Researcher: The target is thioredoxin, with this sequence: MGATKQTTDATFEQDVLKNDKPVLVDFWAPWCGPCKAVAPILDEIAQQYDGIEVIKLNTDENPMTSAKYGITGIPTLNVYVNGEVVKTLVGALPKPKLVRELQDYLA

The starting binder is this nanobody: EVQLVESGGGLVQAGESLRLSCAASGSAFNFFLAGWYRQPPGKQREGVAAISSRGIAGYAESVKGRFAISKANAKNTVYLQMNSLRPEDTAVYYCKVLRDSGGYWGQGTQVTVSS

Where do the two meet?

Modeller: On a short target helix, around Pro63 to Lys68, and the loops beside it, which carry Trp31, Thr59 to Glu61, and Gly70 to Ile74. Numbering runs sequentially along each chain, without an antibody scheme. All structures and binding effects here are computed predictions, not measurements.

In the nanobody's CDR1, Phe32 lies against the target's Trp31, Thr59, Ile71, Thr72 and Ile74, while Leu33 rests on the helix. In CDR2, Ala50 meets the target's Pro63 and Met64, and Ser52, Arg54 and Ile56 gather around its Asp60. In CDR3, Lys96 hydrogen bonds to the backbone of the target's Ala67, and Leu98 covers Ala67 and Gly70 to Thr72.

Researcher: The first step changes the binder's Ile56 to Thr and Asp100 to Pro. What happens?

Modeller: The pair is predicted to strengthen binding. Ile56 only leans on the target's Asp60, whereas Thr56 also hydrogen bonds to that residue's backbone and reaches Glu61. A small polar side chain plausibly suits this acidic loop. Position 100, in CDR3, just grazes the target's Thr72 before and after, though proline could stiffen the loop. Neither mutation can take the credit alone, and both enter the working design.

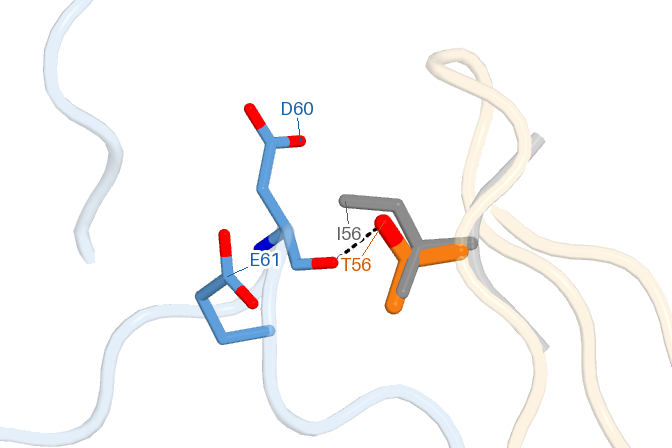
Ile56 to Thr beside the target's Asp60 and Glu61, with the old side chain in gray, the new one in orange and target residues in blue. Here and below, any dashes link polar atoms that lie close in one sampled model; a bond that most other predictions lack is treated as absent in the text.

Researcher: Next come Arg54 to Gln and Arg99 to Asn.

Modeller: Predicted binding strengthens, and both are carried forward. Gln54 touches the target's Trp31 and Asp60, as arginine does, and Asn99 keeps the same faint contact with Thr72. The contacts do not explain the gain, although they suggest that a positive charge is not required next to Asp60.

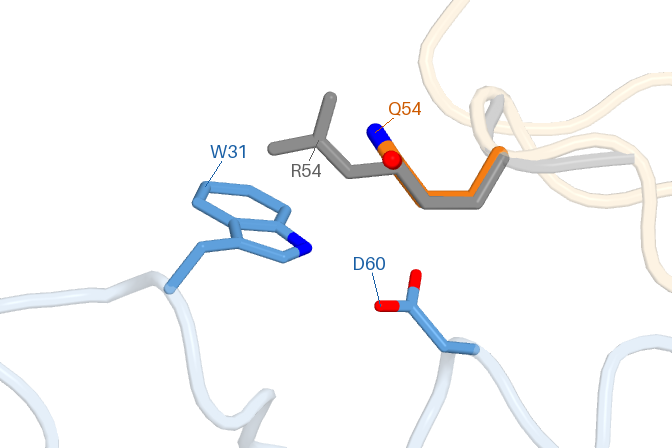
Arg54 to Gln, with the target's Trp31 and Asp60.

Researcher: What about Gly58 to Met, in CDR2, with Pro100 to Ser?

Modeller: That is predicted to weaken binding greatly, and the binder has no reliable placement, so its new contacts are unknown. In the working design, Gly58 sits just at the edge of the target's Pro63 and Met64. Methionine might crowd that spot, or glycine's backbone freedom might matter. Serine also removes any stiffening from Pro100. Neither mutation is kept.

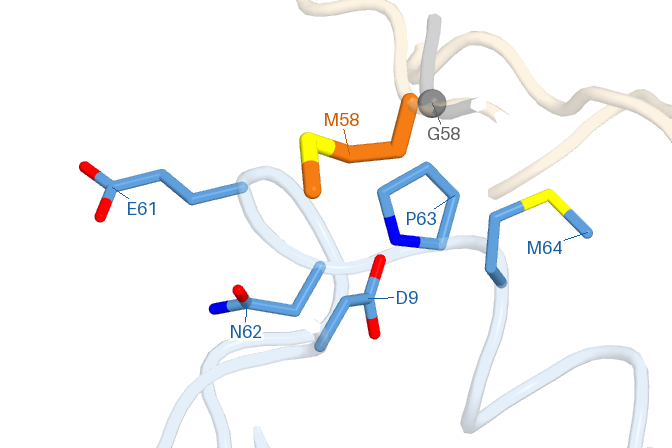
Gly58 to Met, with the target's Asp9 and Glu61 through Met64.

Researcher: And Gln54 to Leu with Gly58 to Arg?

Modeller: A large loss of binding is predicted, with no dependable arrangement of the complex. Leucine puts a purely nonpolar group where Gln54 meets the target's Trp31 and acidic Asp60. Arginine might seem suited to the acidic residues nearby, but like methionine it needs far more room than glycine.

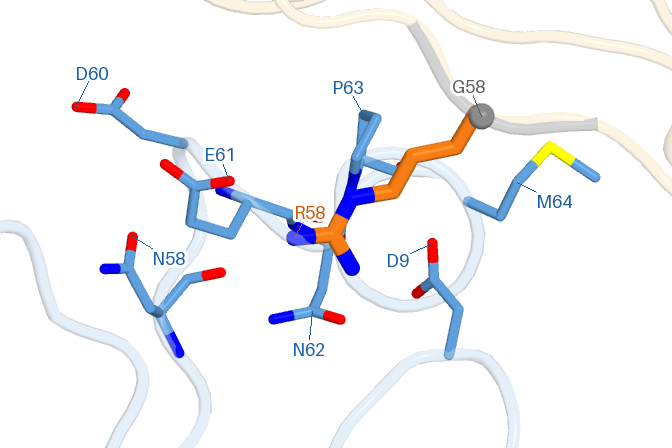
Gly58 to Arg, laid onto the earlier design's pose, with target residues including Asp9, Asp60, Glu61, Pro63 and Met64.

Researcher: Suppose Leu33 goes to Phe and Gln54 to Tyr.

Modeller: These are predicted to weaken binding sharply. Leu33 in the working design touches the target's Pro63, Ser66 and Ile71. Phe33 gains Thr59 and Ala67 but gives up Ile71, while Tyr54 keeps glutamine's partners. Elsewhere, the binder's Thr56 picks up Glu61, but its Phe32 loses Thr59 and its Ser52 loses Asp60. The added bulk seems to displace neighbours, so a new contact need not be a net gain.

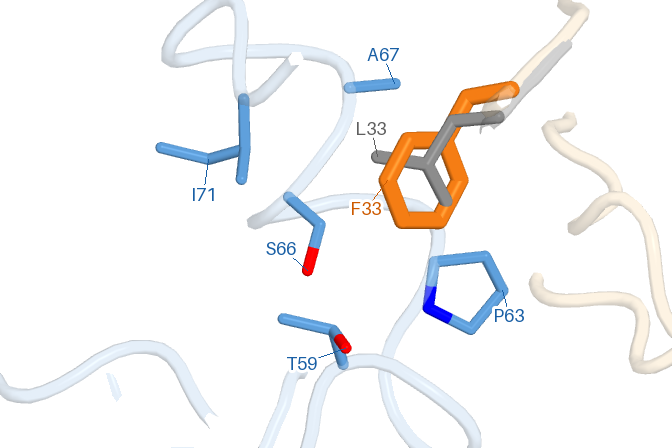
Leu33 to Phe, with the target's Thr59, Pro63, Ser66, Ala67 and Ile71.

Researcher: How does Phe32 to Arg fare alongside Gly58 to Gln?

Modeller: Binding is predicted to be much weaker, and the model cannot settle where the binder sits. Phe32 occupies a largely nonpolar patch formed by the target's Trp31, Thr59 and Ile71 through Ile74. Burying a charge there is probably costly. However, Gly58 is replaced too, so arginine cannot be singled out.

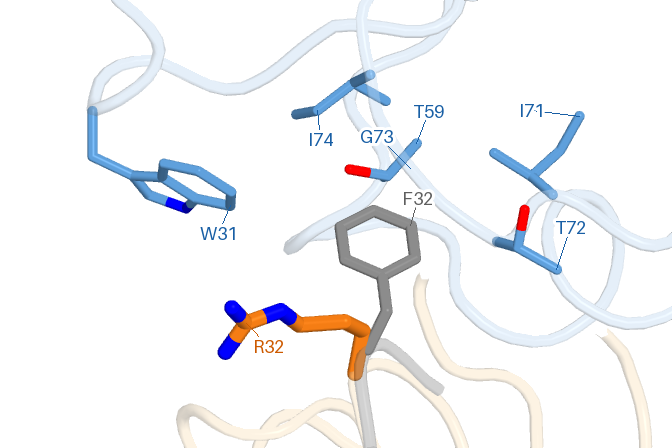
Phe32 to Arg, laid onto the earlier design's pose, with the target's Trp31, Thr59 and Ile71 through Ile74.

Researcher: Then Ala50 to Gly, together with Gly58 to Asn?

Modeller: The prediction is a steep weakening of binding, without a trustworthy pose. Glycine removes the methyl group that Ala50 sets against the target's Pro63 and Met64, and asparagine adds a side chain beside those same residues. Met, Arg, Gln and Asn at position 58 all accompany this kind of result. That suggests glycine matters, though each comes with a second mutation.

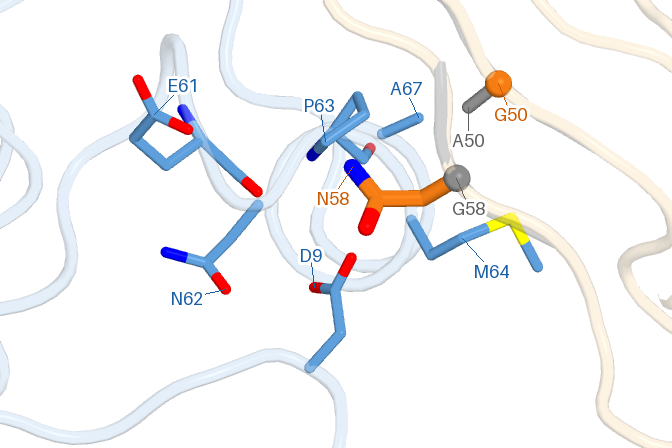
Gly58 to Asn and Ala50 to Gly, laid onto the earlier design's pose, with target residues including Pro63, Met64 and Ala67.

Researcher: What follows from Phe32 to Tyr and, in CDR3, Gly102 to Ala?

Modeller: They are predicted to weaken binding substantially, and the binder's position becomes uncertain. Tyrosine adds only a hydroxyl, but that group needs space and a hydrogen bonding partner, which the patch between the target's Trp31 and Ile74 may not offer. Gly102 hardly reaches the target's Thr72, so any effect of alanine might come through loop shape.

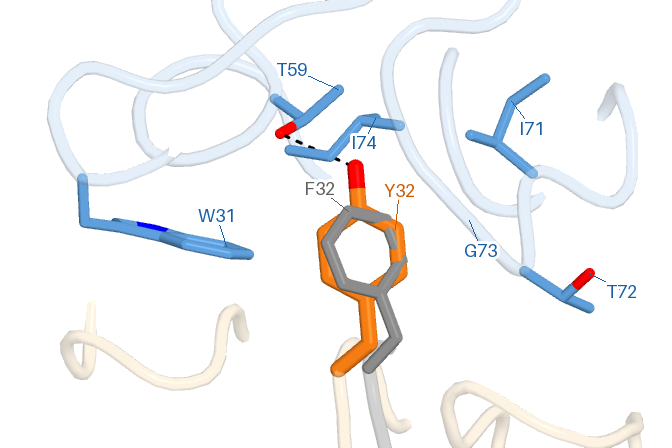
Phe32 to Tyr, with the target's Trp31, Thr59 and Ile71 through Ile74.

Researcher: Take Leu98 to His with Gly102 to Ser.

Modeller: Predicted binding weakens a great deal. Leu98 spans the target's Ala67, Gly70, Ile71 and Thr72, but histidine retains only Gly70. Ser102 stays marginal, as glycine is. The binder's Leu33 loses Ile71, and its Lys96 loses the hydrogen bond to the Ala67 backbone. The framework residue Tyr37 bonds to that backbone instead, apparently without making up for the lost packing.

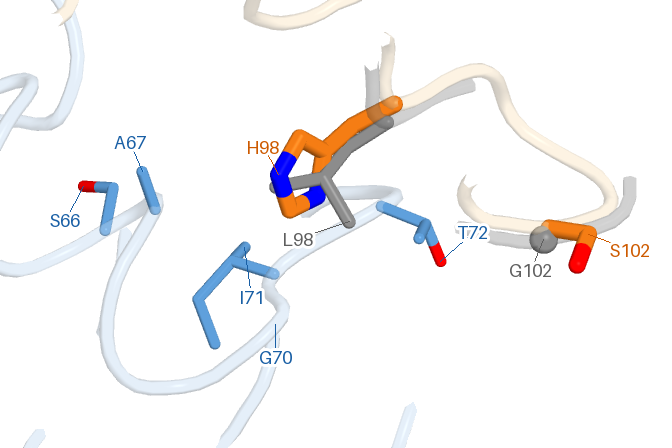
Leu98 to His and Gly102 to Ser, with the target's Ser66, Ala67 and Gly70 through Thr72.

Researcher: And Leu98 to Asn with Asn99 to Gln?

Modeller: This step is predicted to weaken binding heavily. Asn98 makes a hydrogen bond to the backbone of the target's Ile71 and still touches Thr72, but leaves Ala67 and Gly70. Gln99 remains peripheral. Once more the binder's Leu33 loses Ile71 and its Lys96 loses the bond to Ala67. Since both polar replacements bring the same losses, I infer that Leu98 helps seat its neighbours.

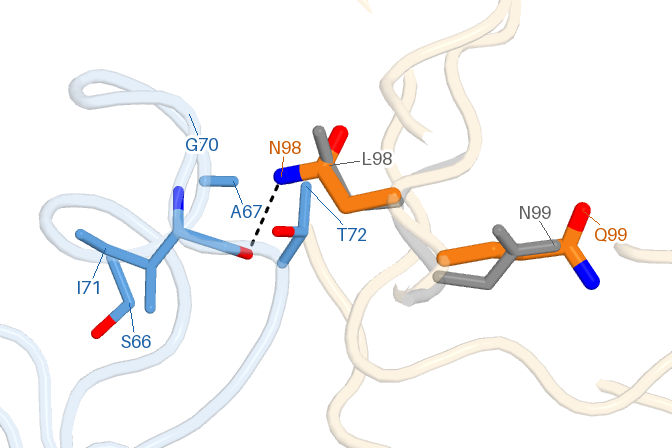
Leu98 to Asn and Asn99 to Gln, with the target's Ser66, Ala67 and Gly70 through Thr72.

Researcher: What of Phe32 to Val and Ser52 to Leu?

Modeller: Much weaker binding is predicted, and no credible complex emerges. Valine is nonpolar but may be too short to reach across the patch that Phe32 covers. Leucine, meanwhile, puts a larger, greasy side chain where Ser52 lies against the target's Asp60. Either could be responsible.

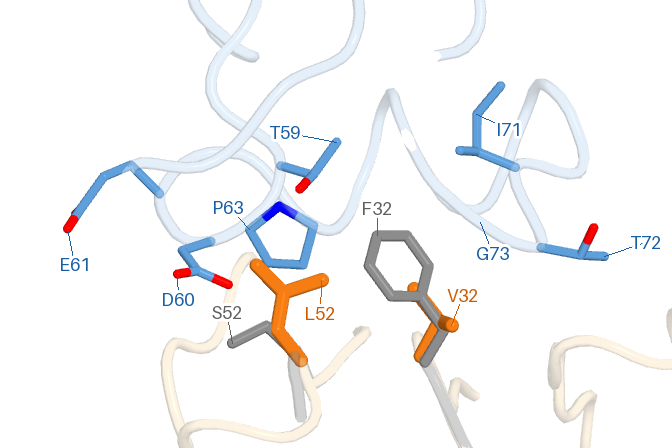
Phe32 to Val and Ser52 to Leu, laid onto the earlier design's pose, with target residues including Thr59, Asp60, Ile71 and Thr72.

Researcher: Now Phe32 to Trp, with Thr56 back to Ile.

Modeller: The combination is predicted to weaken binding severely, leaving the pose unresolved. Isoleucine lacks the hydroxyl of Thr56, which hydrogen bonds to the backbone of the target's Asp60. Yet the starting design docks with Ile56, so I suspect tryptophan more, as it may be too large for the space beside the target's Trp31.

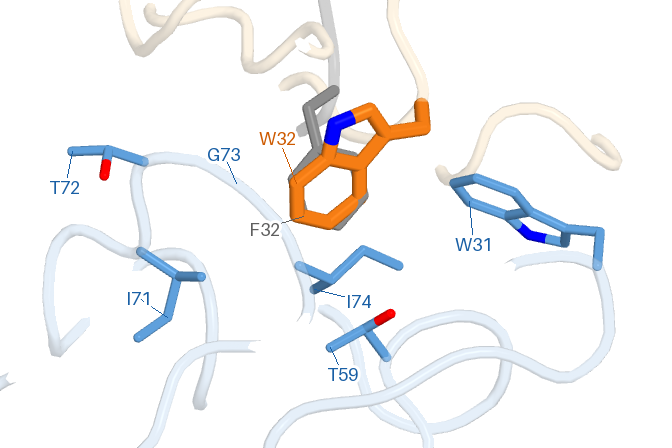
Phe32 to Trp, with the target's Trp31, Thr59 and Ile71 through Ile74.

Researcher: And if Thr56 to Ile is paired with Leu33 to Gly?

Modeller: Binding is predicted to weaken by a wide margin, with no placement to rely on. Glycine strips away the side chain that links the target's Pro63 and Ser66 to Ile71, probably leaving a gap in the interface. Losing threonine's polar group at 56 may add to the cost.

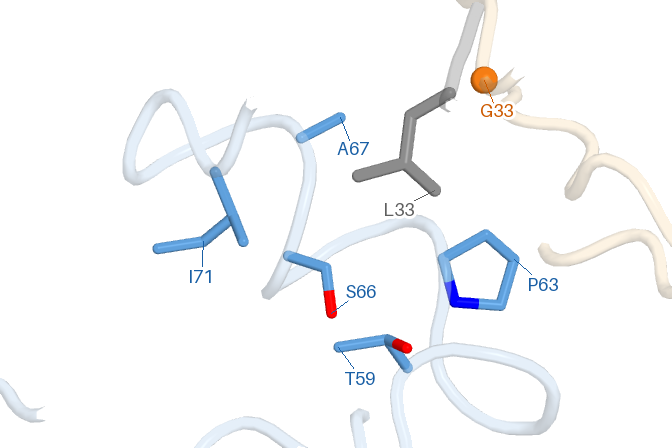
Leu33 to Gly, laid onto the earlier design's pose, with the target's Thr59, Pro63, Ser66, Ala67 and Ile71.

Researcher: How about Phe32 to Leu and Thr56 to His?

Modeller: Together they are predicted to strengthen binding, and both join the working design. Leu32 gives up the target's Thr59 but keeps Trp31 and Ile71 through Ile74. It is longer than valine and less bulky than the aromatics, which may make for an easier fit. His56 still rests against the target's Asp60 without threonine's hydrogen bond, so that bond appears dispensable. The two mutations' shares of the gain cannot be separated.

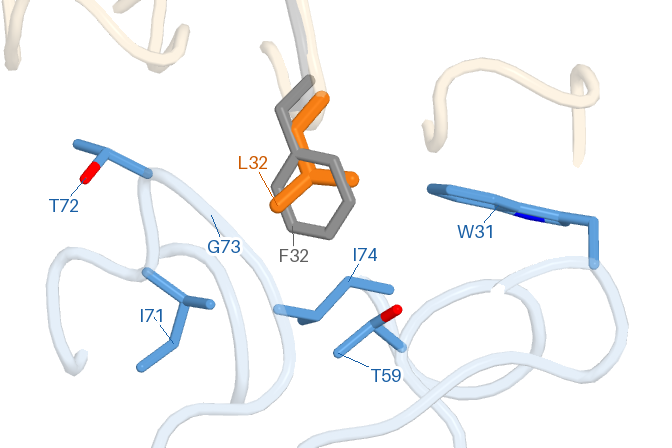
Phe32 to Leu, with the target's Trp31, Thr59 and Ile71 through Ile74.

Researcher: From there, what do Leu33 to Phe and Gly103 to Pro do?

Modeller: They are predicted to weaken binding considerably. Leu33 now touches the target's Pro63, Ser66, Ala67 and Ile71, and phenylalanine trades Ala67 for Thr59. Pro103, in CDR3, loses glycine's slight contact with Thr72, and the binder's Leu98 slips off Ile71. Proline may distort that loop, but both variants with Phe33 disturb a neighbour, which hints that the ring is too big.

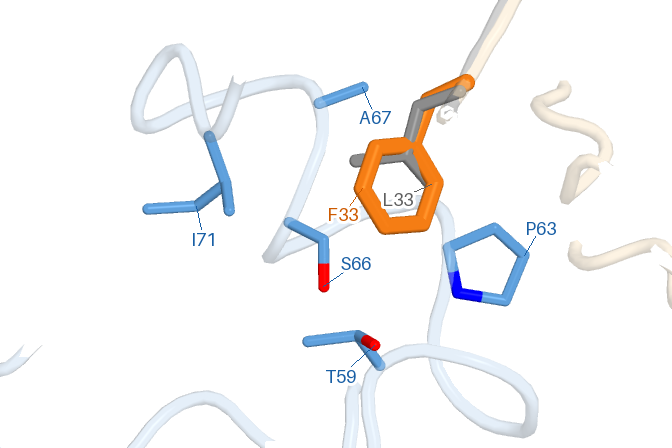
Leu33 to Phe, with the target's Thr59, Pro63, Ser66, Ala67 and Ile71.

Researcher: What if Leu32 returns to Phe while Gly102 goes to Ser?

Modeller: Weaker binding is predicted, though the drop is less severe. Phe32 regains the target's Thr59 but misses Gly73, and the binder's Leu98 loses Ile71. Ser102 only brushes Thr72. This fits a preference for leucine at 32, but serine could also be responsible, since every replacement of Gly102 accompanies a loss.

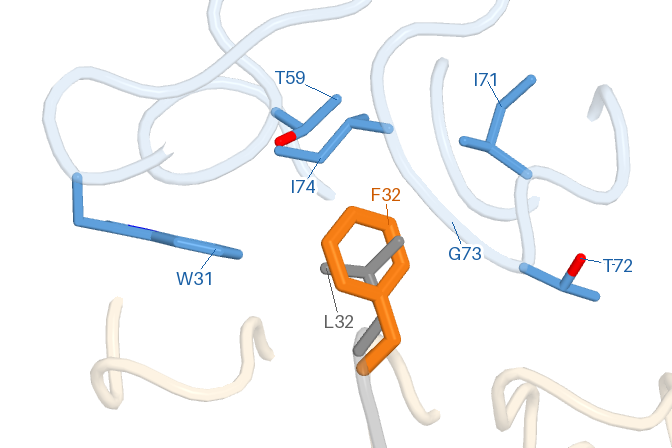
Leu32 to Phe, with the target's Trp31, Thr59 and Ile71 through Ile74.

Researcher: And Ser52 to Tyr with Gln54 to His?

Modeller: These are predicted to weaken binding greatly, and the binder's location is left in doubt. In the working design, Ser52 nestles against the target's Asp60 and hydrogen bonds to its backbone. Tyrosine is unlikely to fit that space, much as leucine may not. Histidine could also alter how position 54 meets the target's Trp31 and Asp60.

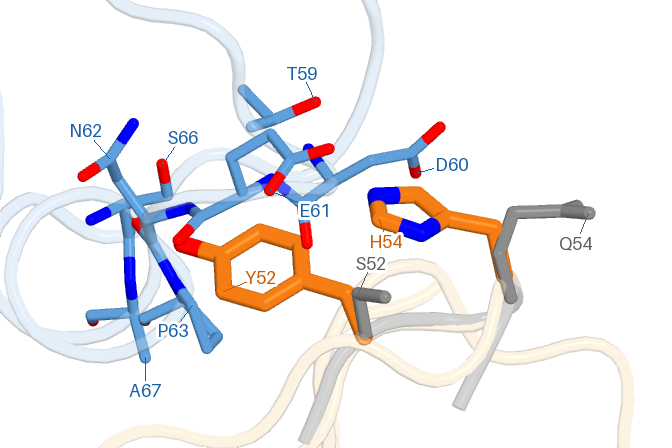
Ser52 to Tyr and Gln54 to His, laid onto the earlier design's pose, with target residues including Asp60, Glu61 and Pro63.

Researcher: Which design comes out best overall?

Modeller: The one with Phe32 to Leu, Arg54 to Gln, Ile56 to His, Arg99 to Asn and Asp100 to Pro. It is predicted to bind far more strongly than the start, with a confidently modelled interface. Its sequence is: EVQLVESGGGLVQAGESLRLSCAASGSAFNFLLAGWYRQPPGKQREGVAAISSQGHAGYAESVKGRFAISKANAKNTVYLQMNSLRPEDTAVYYCKVLNPSGGYWGQGTQVTVSS

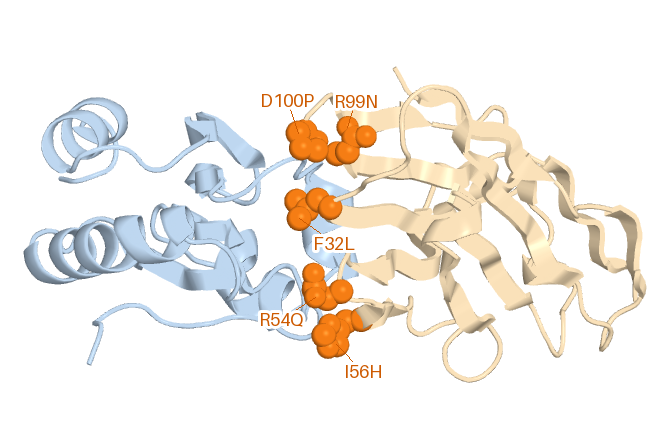
The final complex, with the target in pale blue, the binder in pale orange and side chains that differ from the start as orange spheres.

Researcher: So what does this target want from a binder?

Modeller: The predictions favor medium-sized nonpolar side chains at binder positions 32, 33 and 98. Leu32 covers the target's Trp31 and Ile71 through Ile74, Leu33 links the helix to Ile71, and Leu98 spans Ala67 and Gly70 to Thr72. Beside them, Lys96 bonds to the target's Ala67 backbone and Ala50 fits against its Pro63 and Met64. Around the target's Asp60, they favor polar residues: a small Ser52, with Gln54 and His56.

They disfavor charge, extra bulk or a very short side chain at 32, phenylalanine or glycine at 33, polar replacements at 98, and large residues at 52. Gly58, and more tentatively Gly102 and Gly103, look best left alone despite their faint contacts. Because the mutations all come in pairs, these preferences are inferred from patterns across steps.